The surface this nanobody covers is a patch of loops on the small ribosomal subunit protein uS17 from Syntrophotalea carbinolica, with a mix of charged, polar and hydrophobic side chains. All structures and effects on binding described here are computed, not measured.

Target: MSKIRGNRKTRVGVVISDKMDKTVVVKVDQMVKHPIYKKYIKRRVTFKAHDEENRCNVGDKVSVVETRPLSRDKRWRVREILEKNVIL

Starting nanobody: EVQLVESGGGLVQAGGSLRLSCAASGSISGYSQMGWYRQAPGKQRVVVASITNGGYTDYSNSVKGRFTISRDNAKNTVYLQMNSLKPEDTAVYYCWLKFKNGLPYWGQGTQVTVSS

The predicted pose of the binder on its target:
């Protein structure tokens, strides 16, 4: 029986919603190489991420890490606030 | 509506220290987060420090290790201890408080000027 460790996915993104208690929505833009055009294109994805301490605000740059499902739509948690950037 | 009054700013030489205070007209214990931002002339405002209701603190990289945010719920006051000040820290400093999912309340600001 083998156990794989340290393979949790991480992403860097910007918080776009902090309306929910202990939950934020994070936007991640990824550059992926288009298989036909052979140039990089931008793909935007969003995640719900757990923010246990309600640390994040809209505009913050954060690192999120994949985790066990915490709810129906929440499989990520905030690992670190990389840049505090409350835009008002 | 809460009213916020900042104090403690002034002129200080580089390497010096100041302690800013933000007195609230009412209880701060119900706010989810509070903090400080600064704005120098002609520049965008920058959040320098924040503290959550649970006591977690976050700092911008430019002030980390030099500034310390704290609060005293009994006195309805938020503090910013500023050490090892640099001319780059010259700005108007504003405190803010917010509810979760709310817009922040702002103070009127206090000028901090750091001479070389």
């Amino acid at each position: 029986m083998s156990k794989i460790r340290g393979n949790r996915k991480t992403r860097v993104g910007v918080v776009i919603s902090d309306k929910m208690d202990k939950t934020v929505v994070v936007k991640v833009d990824q550059m992926v190489k288009h298989p036909i055009y052979k140039k990089y294109i931008k793909r935007r994805v969003t995640f719900k991420a757990h923010d246990e301490e309600n640390r994040c605000n809209v505009g913050d740059k954060v690192s999120v890490v994949e985790t066990r499902p915490l709810s129906r739509d929440k499989r990520w948690r905030v690992r670190e606030i990389l840049e505090k950037n409350v835009i008002l | 509506e809460v009213q916020l009054v900042e104090s403690g700013g002034g002129l200080v030489q580089a390497g010096g220290s100041l302690r800013l205070s933000c007195a609230a007209s009412g209880s701060i214990s119900g706010y989810s987060q509070m903090g400080w931002y600064r704005q120098a002339p002609g520049k965008q405002r920058v959040v320098v420090a924040s503290i959550t209701n649970g006591g977690y603190t976050d700092y911008s990289n430019s002030v980390k290790g030099r500034f310390t945010i704290s609060r005293d719920n009994a006195k309805n006051t938020v503090y910013l201890q500023m050490n090892s000040l640099k001319p780059e820290d010259t700005a108007v400093y504003y405190c803010w408080l917010k509810f979760k999912n709310g817009l922040p309340y702002w103070g009127q600001g206090t000028q901090v000027t750091v001479s070389s």

Numbering is sequential along each chain, without an antibody scheme. Mutations are always in the binder, and each variant is built on and compared with the template, the best design so far.

## S32H and K100R

The starting design has no reliable pose, so Ser32 in CDR1 and Lys100 in CDR3 have no assignable partners. Does the S32H/K100R variant bind less well than the start?

Prediction: No, it binds better and becomes the template. His32 rests on the target's Asn54 and hydrogen-bonds to Asn57 and the Cys56 backbone. Arg100 lies against the target's Lys19, forms a salt bridge with Asp21 and hydrogen-bonds to Asn54. Either or both may anchor the pose.

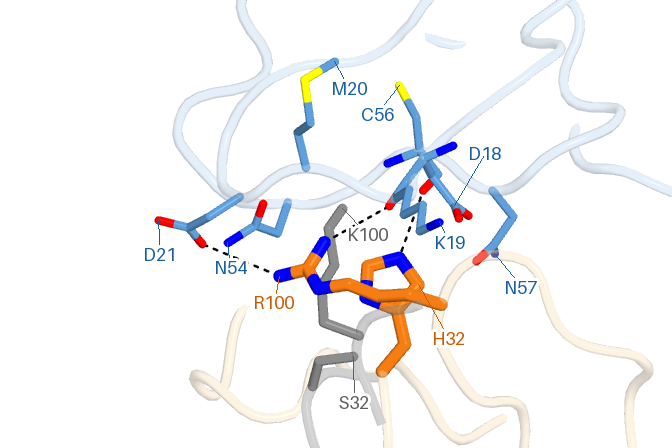
S32H and K100R near the target's Asp21, Asn54 and Asn57, with old side chains gray, new ones orange and target residues blue. These views use one predicted model apiece and draw its polar contacts as dashes; the description keeps to bonds found in a majority of the models.

## D58W and N101G

Asp58 in CDR2 forms a salt bridge with the target's Arg55 and touches Lys84, while the backbone of Asn101 in CDR3 hydrogen-bonds to the target's Asp18. Do D58W and N101G strengthen or weaken the complex?

Prediction: They strengthen it, and both are kept. Trp58 covers the target's Lys84 and Val86, and Gly101 adds a backbone-to-backbone hydrogen bond with Asp18. Nonpolar burial may repay the lost salt bridge, and glycine may let the loop fit more closely.

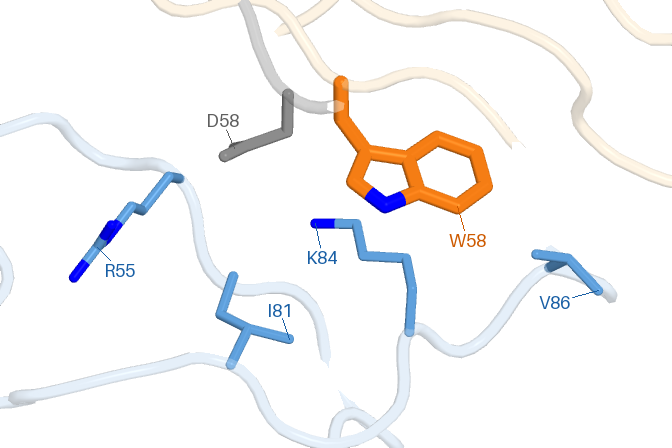
D58W with the target's Arg55, Lys84 and Val86.

## W96A

Trp96 in CDR3 packs against the target's last residue, Leu88. How does W96A alter the interaction?

Prediction: The interaction is diminished, so Trp96 stays. Ala96 has no lasting contact, and the binder's Tyr37 and Val47 lose hydrogen bonds to the target's tail. The large ring probably holds that tail in place.

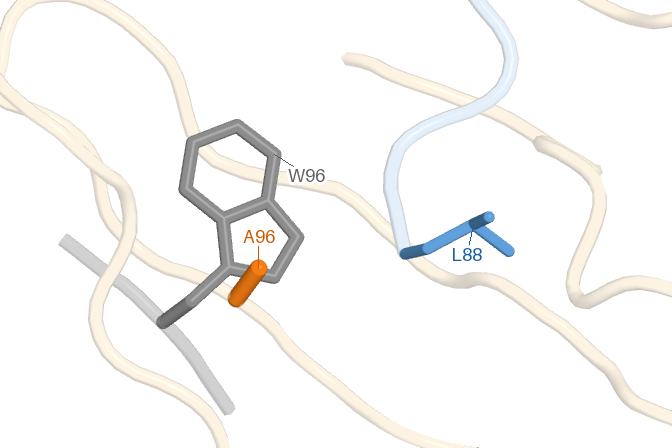
W96A beside the target's Leu88.

## H32S and W58E

His32 touches the target's Asn54 and bonds to its backbone; Trp58 covers Lys84 and Val86. Does the H32S/W58E variant bind less well than the template?

Prediction: Yes, far less well, and it is dropped. The pose shifts, Ser32 has no stable partner, and Glu58 only grazes the target's Arg55 and Ile81. Losing either ring's packing could be responsible.

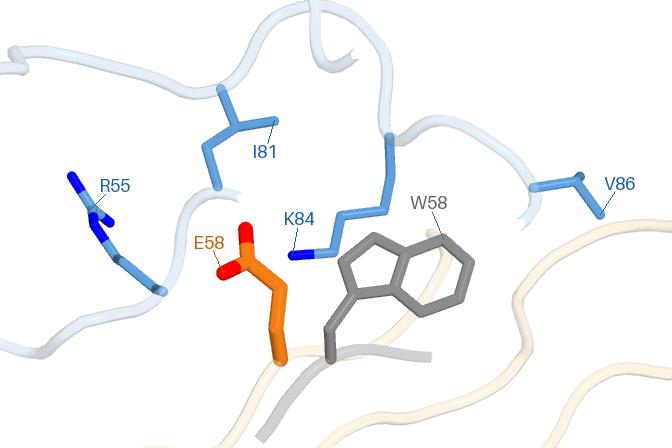
W58E with the target's Arg55, Ile81, Lys84 and Val86.

## G54S and Y56W

In CDR2, Gly54 makes no lasting contact, and Tyr56 lies against the target's Glu53 and Arg55. Do G54S and Y56W strengthen or weaken the complex?

Prediction: They strengthen it, and both enter the template. Ser54 hydrogen-bonds to the target's Glu53, while Trp56 keeps the tyrosine's partners and also reaches Ile81. The added hydroxyl, the broader ring or both may help.

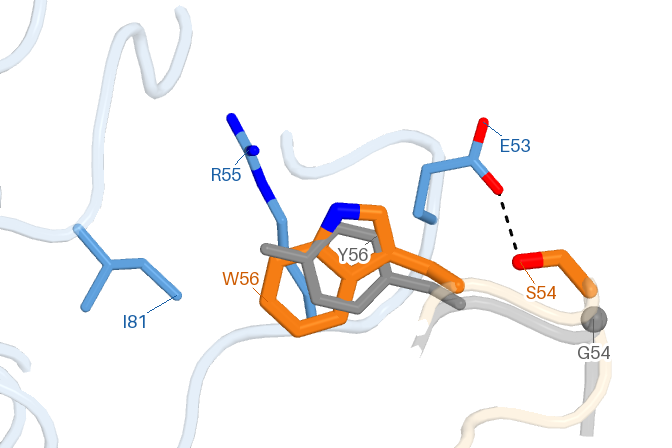
G54S and Y56W with the target's Glu53, Arg55 and Ile81.

## K98H and P104E

In CDR3, Lys98 forms a salt bridge with the target's Asp18 and a hydrogen bond with Asn57, and Pro104 sits against Leu88. How do K98H and P104E alter the interaction?

Prediction: It is greatly diminished, and neither is kept. No reliable pose emerges. Histidine is shorter than lysine and mostly neutral, and glutamate puts charge beside a leucine, so either could be at fault.

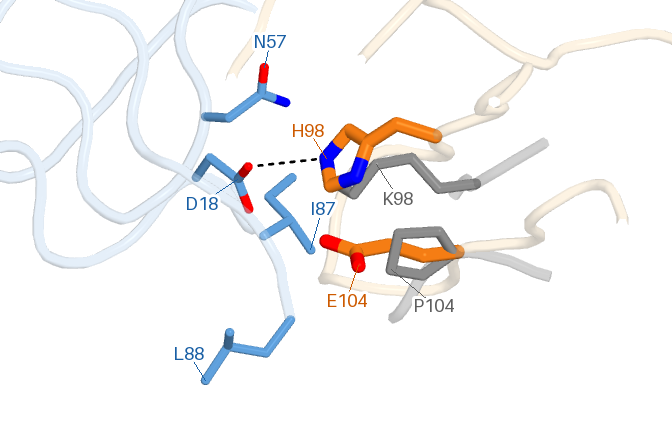
K98H and P104E with the target's Asp18, Asn57 and Leu88.

## T57P

Thr57 in CDR2 has no steady contact with the target. Does the T57P variant bind less well than the template?

Prediction: No, it binds better and becomes the template. Pro57 has no partner either, but His32 regains its bonds to the target's Cys56 backbone and Asn57, while Trp56 leaves Ile81. Proline may stiffen the backbone between the binder's Trp56 and Trp58; direct contacts offer no explanation.

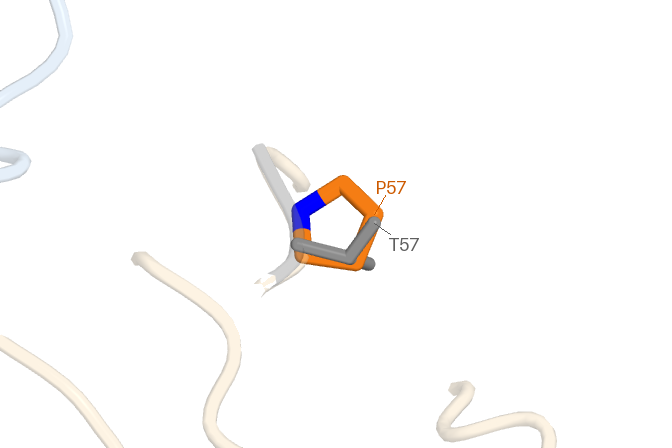
T57P, with no target residue near enough to draw.

## W56D and G101F

Trp56 rests on the target's Glu53 and Arg55, and Gly101 bonds through its backbone to Asp18. Do W56D and G101F strengthen or weaken the complex?

Prediction: They weaken it greatly, and the template stands. Asp56 forms a salt bridge with the target's Arg55 and Phe101 touches Lys19, but the pose moves and His32 loses its contacts. The new charge pair apparently cannot offset the lost packing and backbone bonds.

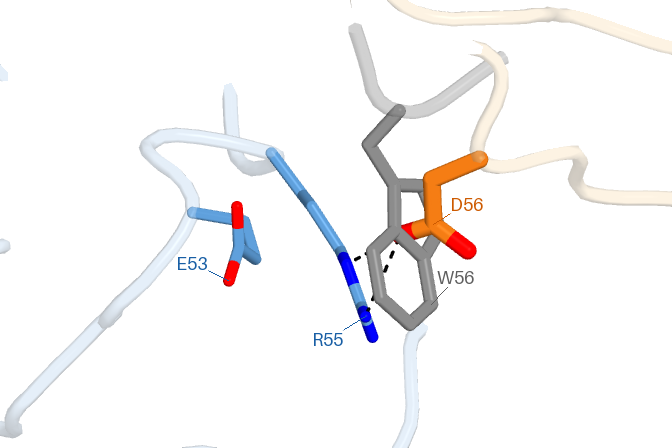
W56D with the target's Glu53 and Arg55.

## R100Y and G101S

Arg100 lies along the target's Lys19, Met20 and Asp21, forming a salt bridge with the last, and Gly101 holds Asp18. How do R100Y and G101S alter the interaction?

Prediction: It is sharply diminished, and both are discarded. In a shifted pose, Tyr100 only brushes the target's Asp18 and Asn54, and Ser101 has no stable contact. CDR3 seems to lose its hold on this loop.

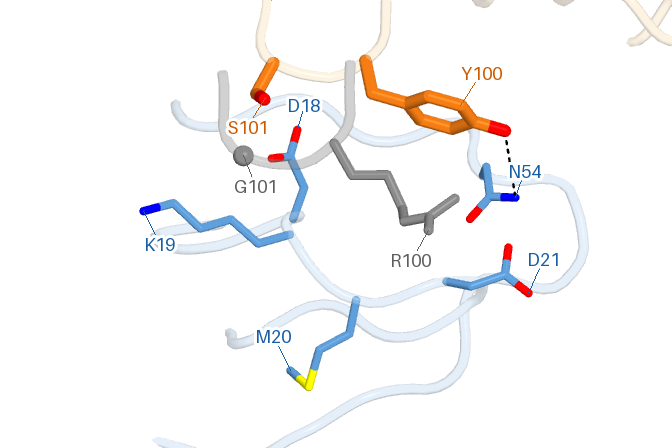
R100Y and G101S with the target's Asp18, Lys19, Asp21 and Asn54.

## S54D and G102K

Ser54 hydrogen-bonds to the target's Glu53, while Gly102 in CDR3 has no steady partner. Does the S54D/G102K variant bind less well than the template?

Prediction: Yes, much less well, so it is set aside. Asp54 hardly meets the target's Glu53, and Lys102 finds no partner. Like charges may repel at position 54, or the loop may need glycine's flexibility at 102.

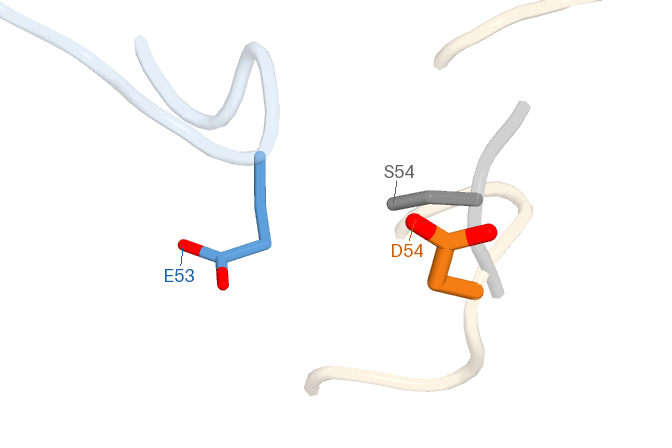
S54D beside the target's Glu53.

## H32E and S54G

His32 touches the target's Asn54 and bonds to Cys56 and Asn57; Ser54 bonds to the target's Glu53. Do H32E and S54G strengthen or weaken the complex?

Prediction: They weaken it greatly and are not kept. Glu32 only skims the target's Asn54, and Gly54 has no lasting contact. Hydrogen bonds vanish at both sites, which probably contributes, and the framework loses contacts with the target's Val86 and Ile87.

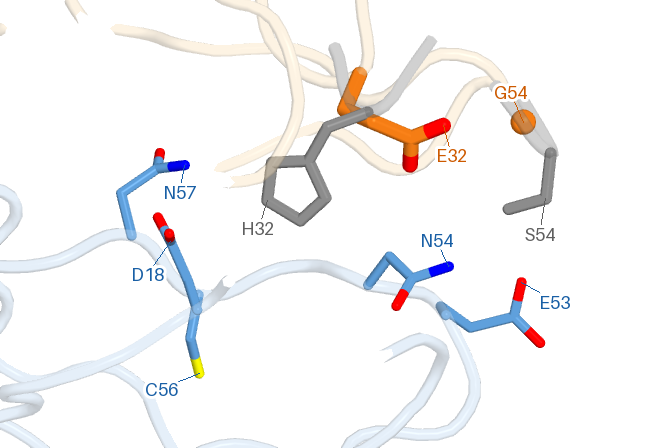
H32E and S54G with the target's Glu53, Asn54, Cys56 and Asn57.

## T52S and R100L

Thr52 in CDR2 packs against the target's Arg55, and Arg100 spans Lys19 to Asp21. How do T52S and R100L alter the interaction?

Prediction: It is greatly diminished, and the template is unchanged. Ser52, lacking threonine's methyl group, loses its contact. Leu100 touches the target's Asp21 and Asn54 but cannot form a salt bridge. Either loss could matter.

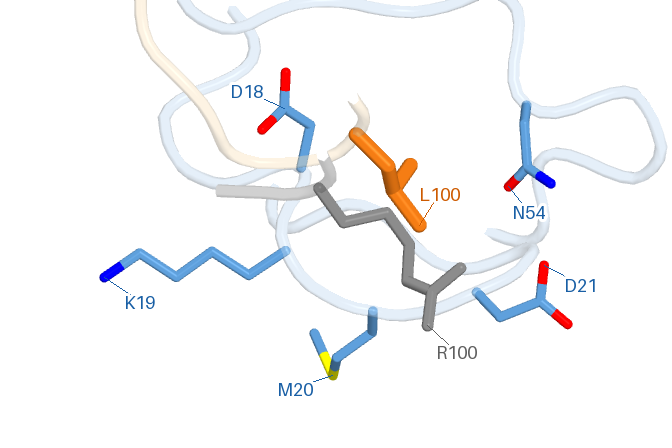
R100L with the target's Lys19, Met20, Asp21 and Asn54.

## T52E

Thr52 sits against the target's Arg55. Does the T52E variant bind less well than the template?

Prediction: Yes, far less well, so Thr52 stays. No reliable pose is found. Although glutamate could in principle pair with arginine, it may be too long for this spot or be repelled by the target's nearby Glu53.

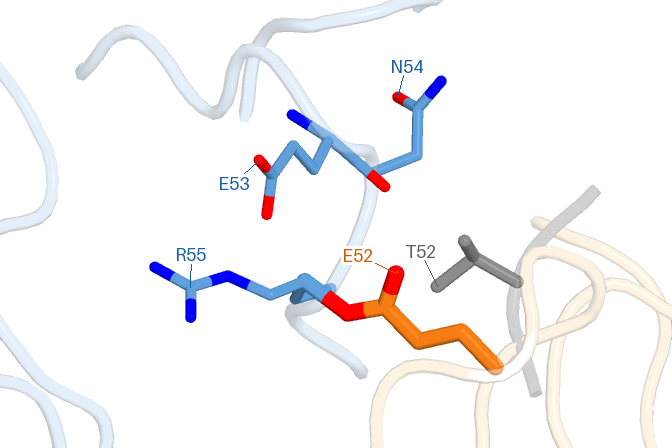
T52E with the target's Glu53, Asn54 and Arg55.

## R100Y and G101T

Arg100 pairs with the target's Asp21, and Gly101 bonds to Asp18. Do R100Y and G101T strengthen or weaken the complex?

Prediction: They weaken it greatly and are dropped. The binder shifts, with Tyr100 just grazing the target's Asp18 and Thr101 lacking a steady partner. As with serine at 101, the lost charge and the lost glycine cannot be told apart.

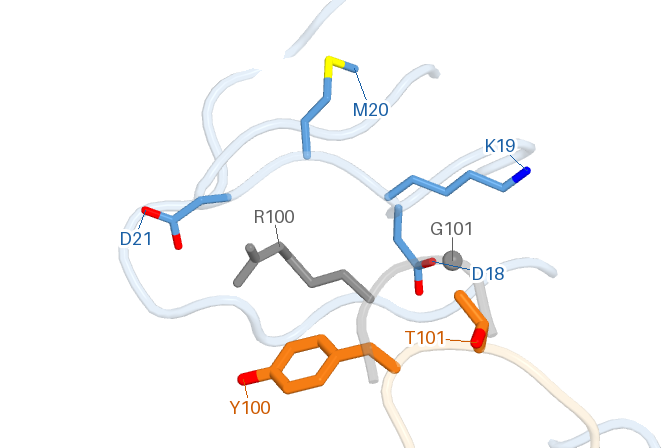
R100Y and G101T with the target's loop from Asp18 to Asp21.

## H32L

His32 rests on the target's Asn54 and hydrogen-bonds to Asn57 and the Cys56 backbone. How does H32L alter the interaction?

Prediction: It is sharply diminished, so His32 remains. Leu32 still packs against the target's Asn54, but its side chain cannot hydrogen-bond. Bulk alone seems insufficient, and the serine and glutamate variants suggest that polarity alone is too.

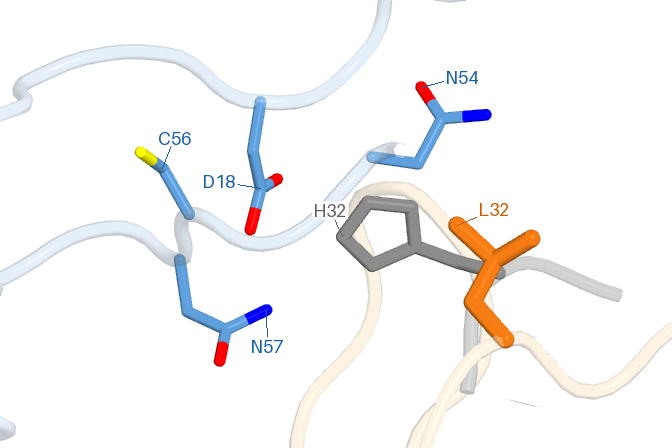
H32L with the target's Asn54, Cys56 and Asn57.

## G101F

Gly101 hydrogen-bonds through its backbone to the target's Asp18. Does the G101F variant bind less well than the template?

Prediction: Yes, far less well, and glycine is retained. Phe101 leans on the target's Lys19, but the Asp18 bonds disappear and the pose moves. A bulky side chain probably prevents close backbone pairing, which could also account for the W56D/G101F result.

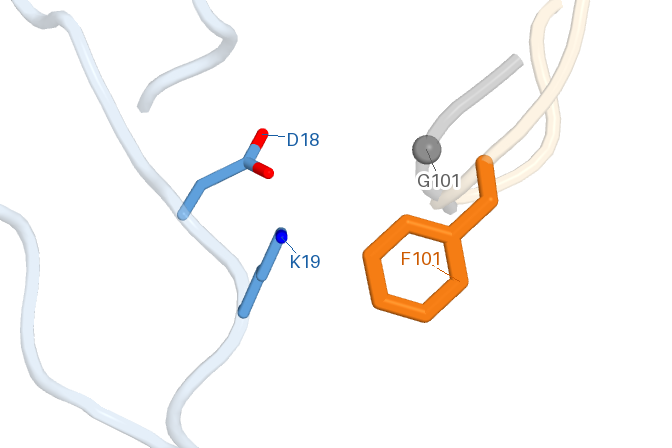
G101F with the target's Asp18 and Lys19, the old binder laid onto the new pose.

## S54F and R100E

Ser54 bonds to the target's Glu53, and Arg100 pairs with Asp21. Do S54F and R100E strengthen or weaken the complex?

Prediction: They weaken it greatly, and neither is kept. The variant has no reliable pose. Glu100 would bring negative charge to an aspartate, and Phe54 would replace a hydroxyl with a bulky ring; either may be disruptive.

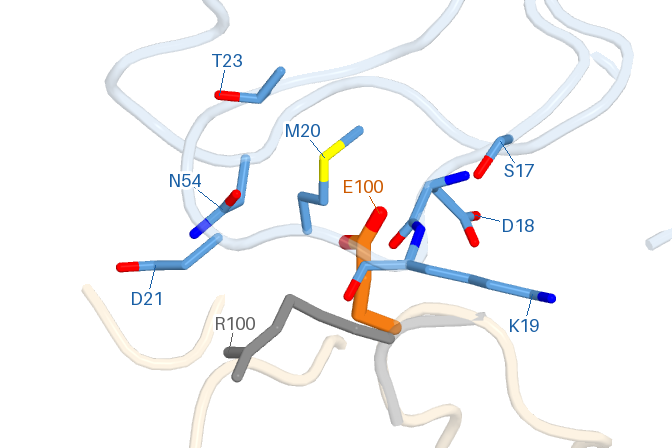
R100E with the target's Asp18, Lys19 and Asp21, the variant laid onto the template's pose.

## What the target wants

The best design overall carries S32H, G54S, Y56W, T57P, D58W, K100R and N101G. It has a confidently modelled interface and is predicted to bind far better than the start.

Final nanobody: EVQLVESGGGLVQAGGSLRLSCAASGSISGYHQMGWYRQAPGKQRVVVASITNSGWPWYSNSVKGRFTISRDNAKNTVYLQMNSLKPEDTAVYYCWLKFRGGLPYWGQGTQVTVSS

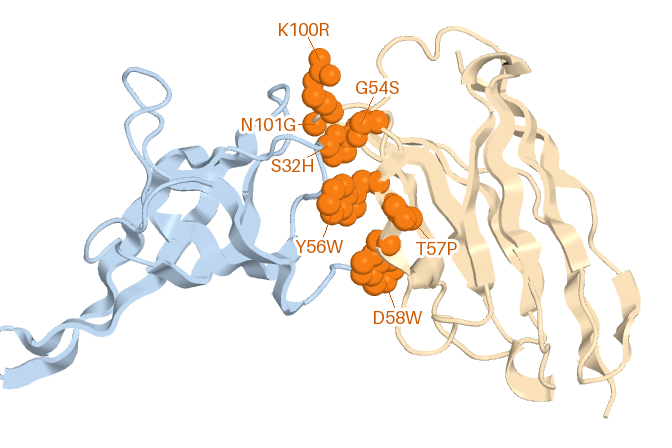
The final complex, with the target pale blue, the binder pale orange and side chains that differ from the start as orange spheres.

Against the target's loop from Asp18 to Asp21, the predictions favor long, positive side chains, Lys98 and Arg100, with Gly101 allowing backbone pairing. Along the target's Glu53 to Asn57, they favor hydrogen bonding from His32, Gln33 and Ser54, and packing from Thr52 and Trp56, with Pro57 as a possible brace. The target's tail, Lys84 to Leu88, suits aromatic and nonpolar partners: Trp58, Trp96 and Pro104, joined by framework Tyr37, Val46 and Val47.

The predictions argue against leucine at binder position 32, glutamate at 52, alanine at 96 and phenylalanine at 101, each tested alone. Paired mutations also suggest, less firmly, that a design should avoid losing the positive charges at 98 and 100, placing acids near the target's acids, or trading the CDR2 tryptophans for acidic residues.